Scientist: How does a small helical protein grip a surface where greasy side chains lie among polar and charged ones? That is the problem posed by UPF0102 protein OMM_06521, from Desulfobacterales.

The target sequence is MKDKRHQLGKDSETLAVNYLLENGYTIIQRNFRTKGGEIDIIARENNTLVFVEVKSRTSTRYGHALQSLTHRQKKRLTKTALMYLHQHQMKNQSARFDVVAIQKKQYTGTDIRLIKNAFEIMS

The starting 77-residue minibinder is MSNKEIAERLRKVEDELDTLEAKKLNAEGYGEFLVRKHADSEAGEKYQKLLEELRKVPLDDSEKFEKVVEKFIKAAE

Predicted structure:
């Protein structure tokens, strides 16, 4: 029997997928990996390809919502996204990065936020 | 989302996606929403059984996938 704590830890990307679906996204793929990095979720909103990073945090005293990705993280994510676009011959594809921020609260449920266009694809 | 909206989105899964892997990802997500929306009811128990059936569909059996999704759609309508 699987440990409920283990199940909850693995469900962060599932929560993000479900939240994206509720917000009108279509899910293309999960866990795209290269030697240089990985993208948690690839989705589509209308005609825009959306690369999604899932961030999960335990809420603390002030209920902080979302911390920004570091410059290094953004560069790694951008490189990985450009590899996806190249592999699928999508050089003219409209694309962006979104973040799904998940805050797990100590005594209550989970708060989920979607930050659209969280950063631009860097070149 | 209403049940009608979910049924409409489930119908579009076949048309908008190219692989059964992607189709299952989206359909399972909509199934989970139906289960959550109808928690603690006979409808929710029915959706839970359908969701379990959907998760077991092999990635090489698109006909089974279509049949299970149709059961979801009929149950939501």
């Amino acid at each position: 029997m699987k440990d409920k704590r283990h199940q909850l830890g693995k469900d962060s990307e599932t929560l993000a997928v479900n939240y994206l679906l509720e917000n009108g996204y279509t899910i293309i793929q999960r866990n795209f990996r290269t030697k240089g990095g990985e993208i948690d979720i690839i989705a589509r909103e209308n005609n825009t390809l959306v690369f999604v990073e899932v961030k999960s945090r335990t809420s603390t005293r002030y209920g902080h919502a979302l911390q920004s990705l570091t410059h290094r993280q953004k560069k790694r994510l951008t490189k990985t996204a450009l590899m996806y676009l190249h592999q699928h011959q999508m050089k003219n594809q409209s694309a962006r990065f979104d973040v799904v921020a998940i805050q797990k609260k100590q005594y209550t449920g989970t708060d989920i936020r979607l930050i659209k266009n969280a950063f631009e694809i860097m070149s | 989302m209403s049940n009608k909206e979910i049924a409409e989105r489930l119908r579009k899964v076949e048309d908008e996606l190219d692989t059964l892997e992607a189709k299952k990802l989206n359909a399972e997500g909509y199934g989970e929403f139906l289960v959550r929306k109808h928690a603690d009811s006979e409808a929710g128990e029915k959706y839970q059984k359908l969701l379990e059936e959907l998760r077991k569909v092999p990635l090489d059996d698109s006909e089974k996938f279509e049949k299970v999704v149709e059961k979801f759609i009929k149950a939501a309508e």

Colleague: The target site spans a helix bearing Asn18, Leu21 and Glu22, and a strand bearing Thr26, Ile27 and Arg30. The binder meets it mainly with its second helix. All structures and binding changes here are computed, with none confirmed by measurement. Each design is compared with its parent, the best so far.

Scientist: Which way does Leu25Ile, in the binder's second helix, shift affinity?

Colleague: Upward; predicted affinity rises. Leucine rests against the target's Arg30, while isoleucine keeps that contact and adds Ile27. Branching nearer the backbone probably puts hydrophobic bulk where the strand can use it. This design becomes the parent.

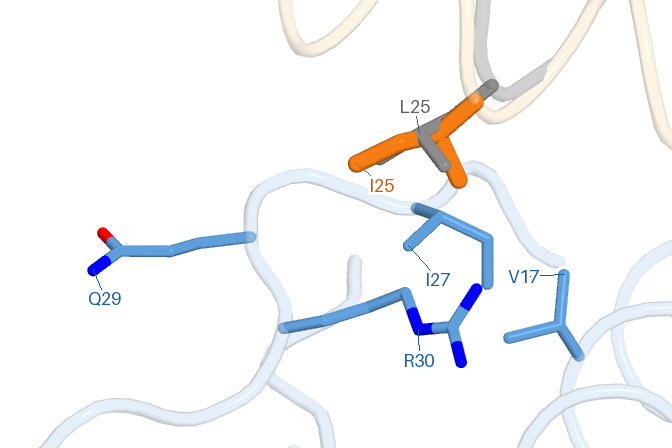
Leu25Ile near target Val17, Ile27 and Arg30, with the old side chain gray, the new one orange and target residues blue. These views use one predicted model apiece and draw its polar contacts as dashes; the discussion ignores those that don't recur across predictions.

Scientist: Does Ala22Leu, in the same helix, give the target a stronger partner?

Colleague: No, a far weaker one is predicted. Alanine only grazes target Ile27 and Ile28. Leucine packs against Ile28, but binder Ile25 loses Arg30, Arg9 moves its hydrogen bond from the target's Leu21 backbone to Gly24, and Tyr30 gains one to the Tyr25 backbone. The extra bulk seems to shift the whole binder.

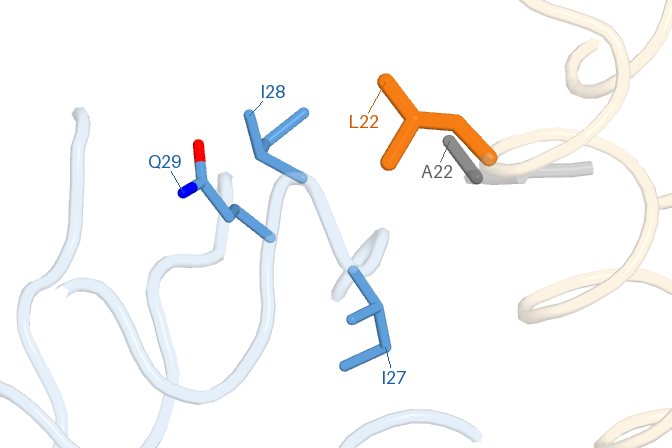
Ala22Leu beside target Ile27, Ile28 and Gln29.

Scientist: Does the Asn26Trp variant hold on more tightly?

Colleague: Seemingly not; its modelled grip loosens greatly. Asn26, also in the second helix, touches target Leu21 and Ile27 and hydrogen-bonds to the Ile27 backbone. With tryptophan, no reliable binding arrangement emerges. A large ring probably cannot replace a compact amide so close to the strand.

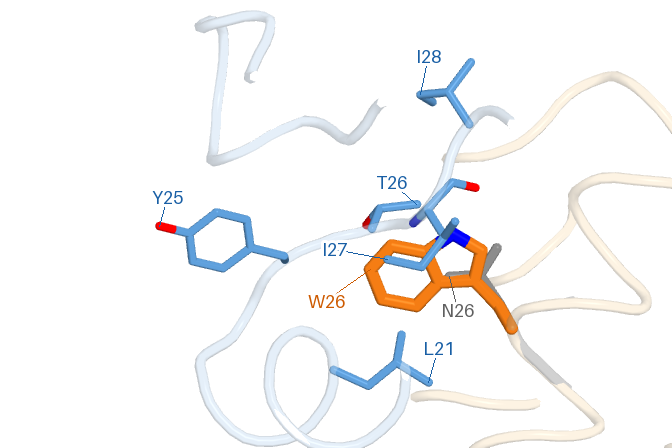
Asn26Trp laid onto the parent's pose, near target Leu21, Thr26 and Ile27.

Scientist: Is Arg55Phe, in the third helix, a stronger binder or a weaker one?

Colleague: Neither; it is expected to bind about equally. Neither side chain makes lasting contact with the target. Elsewhere, binder Ala22 settles against Ile28 and Phe33 against Asn18, without evident benefit. The parent stays.

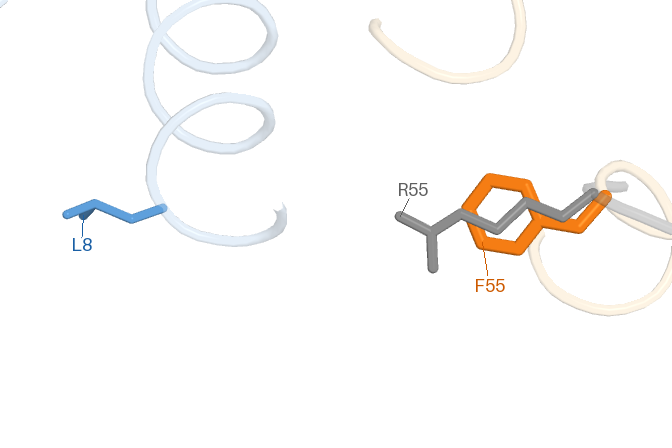
Arg55Phe, shown with target Leu8.

Scientist: Does Ile25Met weaken binding?

Colleague: Yes, in the prediction it does. Methionine touches the same target residues, Ile27 and Arg30, so the contacts alone don't explain it. Its flexible, unbranched chain may fill the space less snugly.

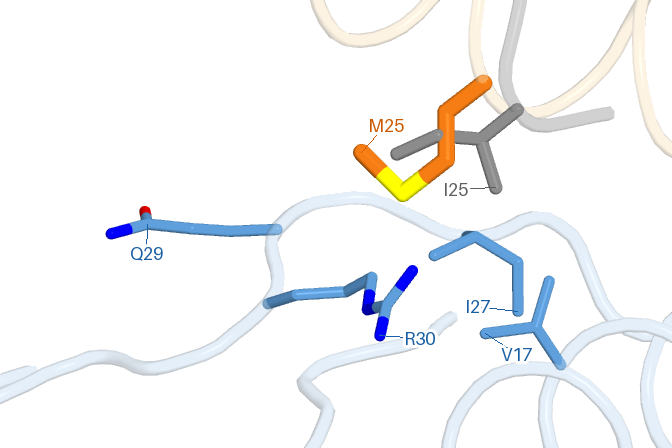
Ile25Met among target Val17, Ile27 and Arg30.

Scientist: Is Met1Ile, at the binder's N-terminus, harmful or helpful to the complex?

Colleague: Harmful, as modelled. Methionine brushes target Leu21 and Glu22, whereas isoleucine finds no stable contact, although binder Ala22 gains one with Ile28. The longer chain's reach may matter, but such a light touch is a thin explanation.

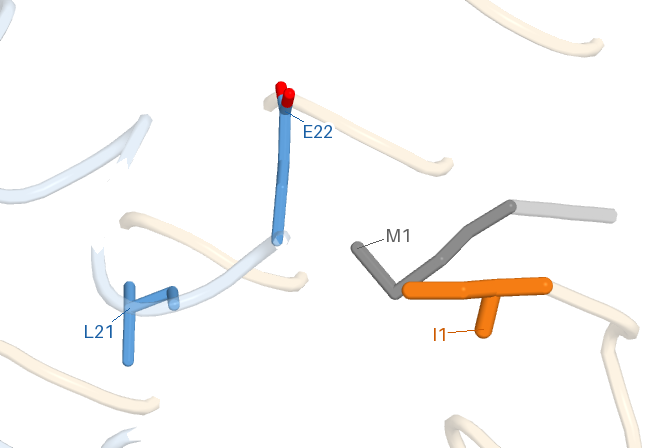
Met1Ile near target Leu21 and Glu22.

Scientist: Where does Ile25His send affinity?

Colleague: Sharply downward, by the prediction. Isoleucine's packing against target Ile27 and Arg30 gives way to a complex that cannot be modelled with confidence. A flat, polar ring is presumably a poor match for this hydrophobic patch.

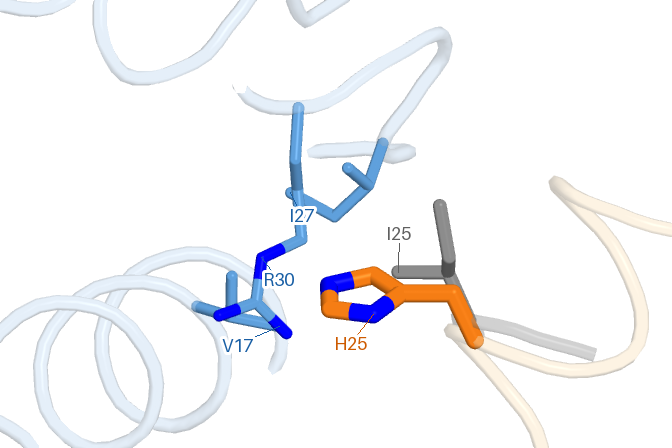
Ile25His laid onto the parent's pose, with target Val17, Ile27 and Arg30.

Scientist: Could Ile25Lys make a stronger partner than the parent?

Colleague: No, a much weaker one is expected, again without a dependable pose. Lysine has a hydrocarbon stem, but it would bring a positive charge near target Arg30 and give up isoleucine's branched fit against Ile27. Both probably count against it.

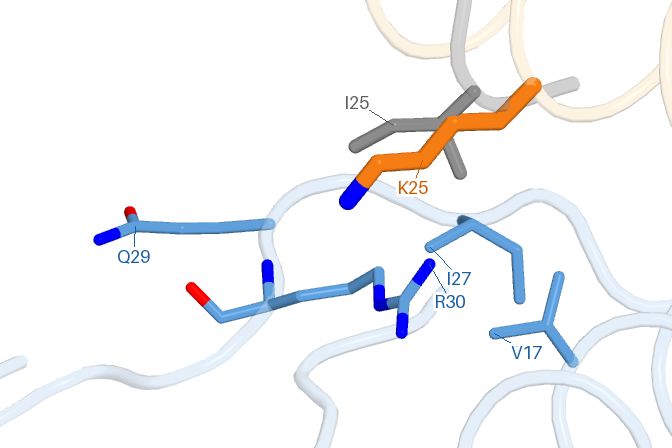
Ile25Lys laid onto the parent's pose, with target Val17, Ile27 and Arg30.

Scientist: Does Asn26Thr tighten the hold?

Colleague: Seemingly not; the computed hold is far looser, and the binder's placement becomes uncertain. Threonine is small and polar, but shorter and branched. It may be unable to reproduce asparagine's combination of packing and hydrogen bonding at target Ile27.

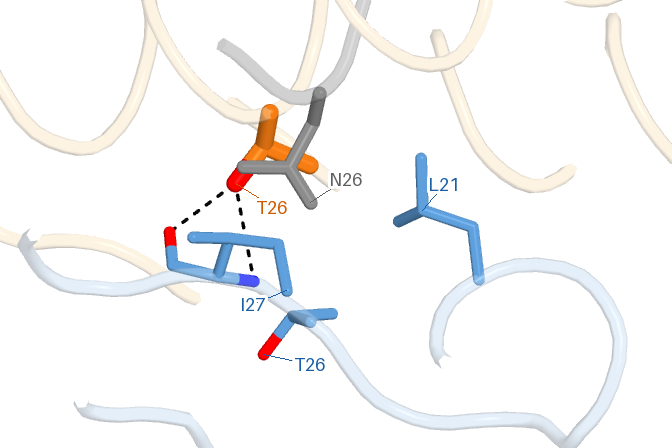
Asn26Thr beside target Leu21, Thr26 and Ile27.

Scientist: Which describes Gly29Val, in the second helix: stronger or weaker?

Colleague: Much weaker, the prediction says. Glycine lies lightly against target Asn18 and Leu21. Valine packs against both, and binder Phe33 gains Asn18, but Glu32 loses its hydrogen bond to that residue. I infer that the helices approach too closely here for a side chain, so valine acts as a wedge.

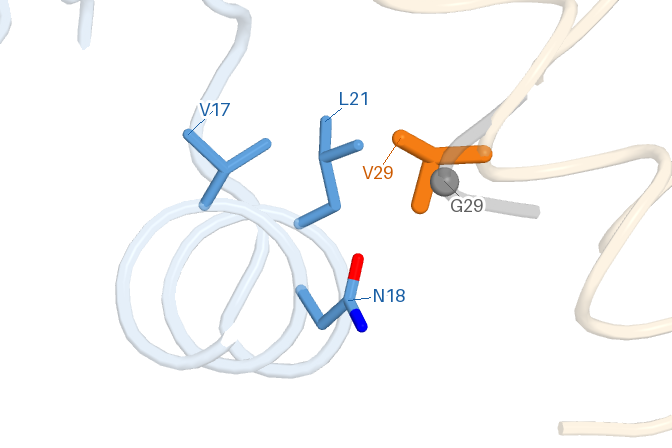
Gly29Val facing target Val17, Asn18 and Leu21.

Scientist: Does Glu32Arg, one turn along, weaken binding?

Colleague: No, it strengthens predicted binding. Glutamate hydrogen-bonds to target Asn18; arginine does so too and also lies against Thr14. Its length probably lets it do both jobs. Binder Ala22 and Phe33 also pick up Ile28 and Asn18, respectively. The new parent is Leu25Ile+Glu32Arg.

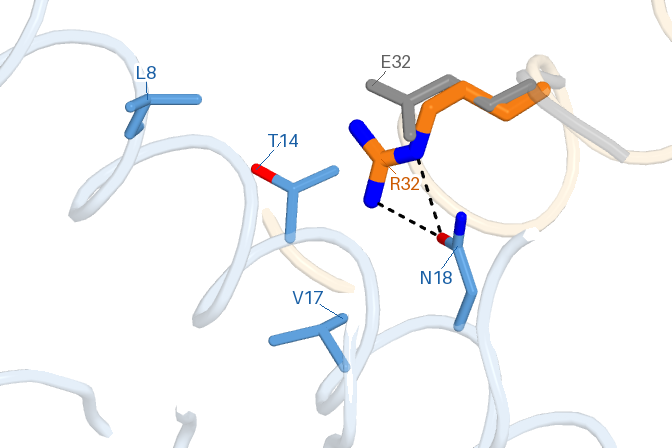
Glu32Arg near target Thr14, Val17 and Asn18.

Scientist: Does Glu16Arg, in the first helix, help or harm the complex?

Colleague: It is predicted to harm it. Both side chains only skim target Arg44, but charges act at a distance. Replacing a negative neighbor with a positive one plausibly turns attraction into repulsion.

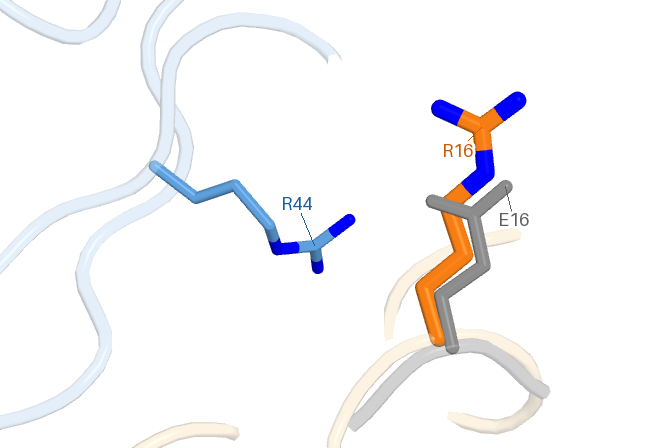
Glu16Arg opposite target Arg44.

Scientist: In which direction does Arg32Lys move affinity?

Colleague: Downward; computed affinity drops. Lysine makes only glancing contact with target Thr14 and Asn18, losing arginine's packing and hydrogen bond. Positive charge alone appears insufficient, and arginine's longer reach and broad guanidinium group probably matter.

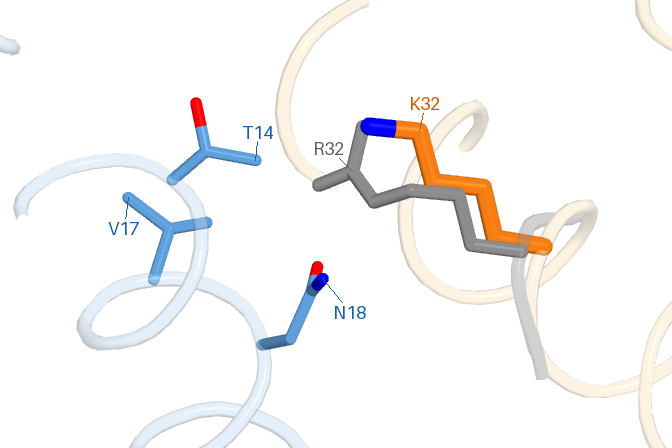
Arg32Lys beside target Thr14, Val17 and Asn18.

Scientist: Would Arg36Asp, further along the second helix, give a stronger partner?

Colleague: No, a roughly equivalent one is predicted. Arginine forms a salt bridge with target Glu22, while aspartate has no persistent contact. That bridge apparently contributes little, perhaps because water competes well for both charges. The parent keeps Arg36.

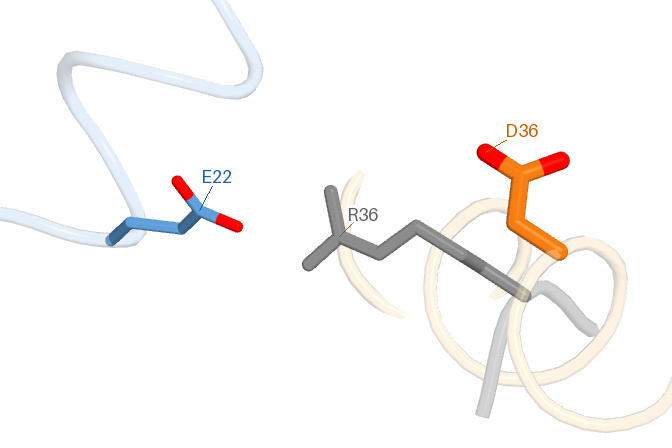
Arg36Asp near target Glu22.

Scientist: Does the Phe33Ile variant, in that same helix, grip more tightly?

Colleague: Seemingly yes, as modelled. Phenylalanine touches target Asn18, Leu21 and Glu22, and isoleucine keeps only Asn18 and Glu22. However, binder Glu16 now forms a salt bridge with Arg44 and Arg32 packs against Asn18, while Ala22 lets go of Ile28. The smaller side chain may let the binder seat better. This change joins the parent.

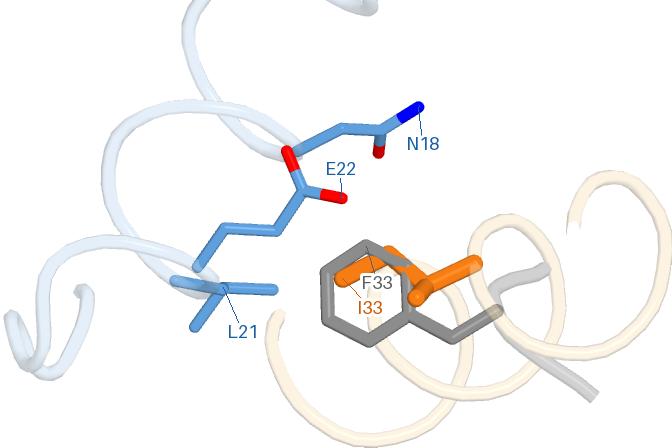
Phe33Ile against target Asn18, Leu21 and Glu22.

Scientist: On this parent, is Asn26Thr a stronger binder or a weaker one?

Colleague: A far weaker one in the prediction. Threonine here keeps the hydrogen bond to the target's Ile27 backbone but loses the packing against that residue. Binder Glu16 loses Arg44 and Leu17 loses Thr26, though Ala22 regains Ile28. The hydrogen bond alone seems insufficient without asparagine's shape.

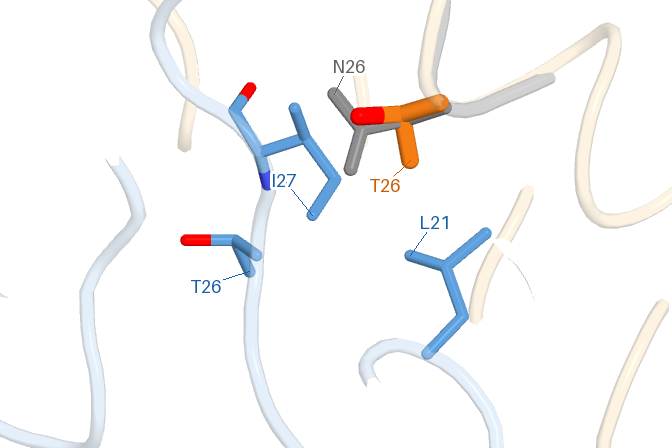
Asn26Thr with target Leu21, Thr26 and Ile27.

Scientist: Does Gly29Pro weaken binding?

Colleague: Yes, predicted binding falls steeply, and no convincing complex forms. Proline adds a ring where glycine sits close to target Asn18 and Leu21. It also lacks the backbone NH that a helix needs, so crowding and distortion may both contribute.

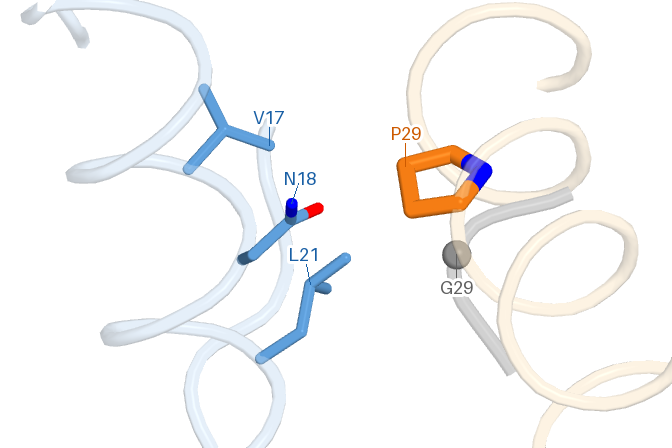
Gly29Pro facing target Val17, Asn18 and Leu21.

Scientist: And is Gly29Met helpful or harmful?

Colleague: Very harmful, as computed, with no trustworthy pose. Methionine is flexible and suits helices, yet it fares badly like valine and proline. That points to a shortage of room against target Asn18 and Leu21.

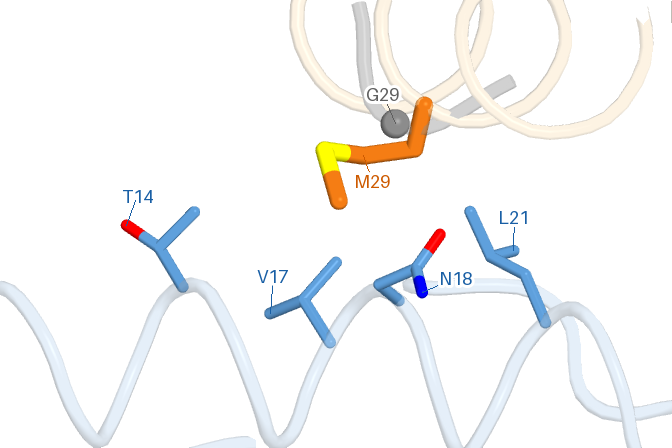
Gly29Met near target Thr14, Asn18 and Leu21.

Scientist: Which design comes out best overall?

Colleague: Leu25Ile+Glu32Arg+Phe33Ile, which has a confidently modelled interface and is predicted to bind far better than the start.

Its sequence is MSNKEIAERLRKVEDELDTLEAKKINAEGYGRILVRKHADSEAGEKYQKLLEELRKVPLDDSEKFEKVVEKFIKAAE

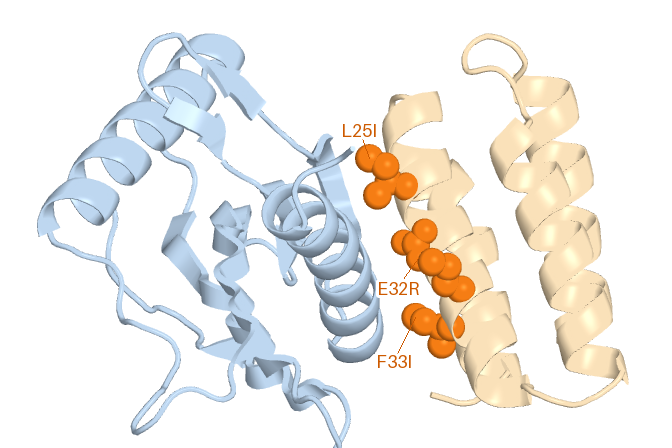
The final complex, with the target pale blue, the binder pale orange and side chains that differ from the start as orange spheres.

Scientist: What does this target want from a binder?

Colleague: The predictions favor a closely seated second helix. Against the target's strand, they favor branched, hydrophobic Ile25 on Ile27 and Arg30, and the amide of Asn26 both packing and hydrogen-bonding at Ile27. Against the target's helix, they favor Gly29 to leave room, Arg32 to span Thr14 and Asn18, and compact Ile33 on Asn18 and Glu22.

Around that core, binder Glu16 is preferred to arginine opposite target Arg44, and Met1 to isoleucine near Glu22. Binder Leu17 on Thr26 and Tyr30 on Leu21 complete the modelled interface, though neither is varied here. The changes at binder positions 36 and 55 make little difference.

The predictions argue against bulk at binder positions 22 and 29, polar or charged side chains at 25, and replacing Asn26. At this site, a new contact seems worthwhile only if the rest of the binder stays well seated.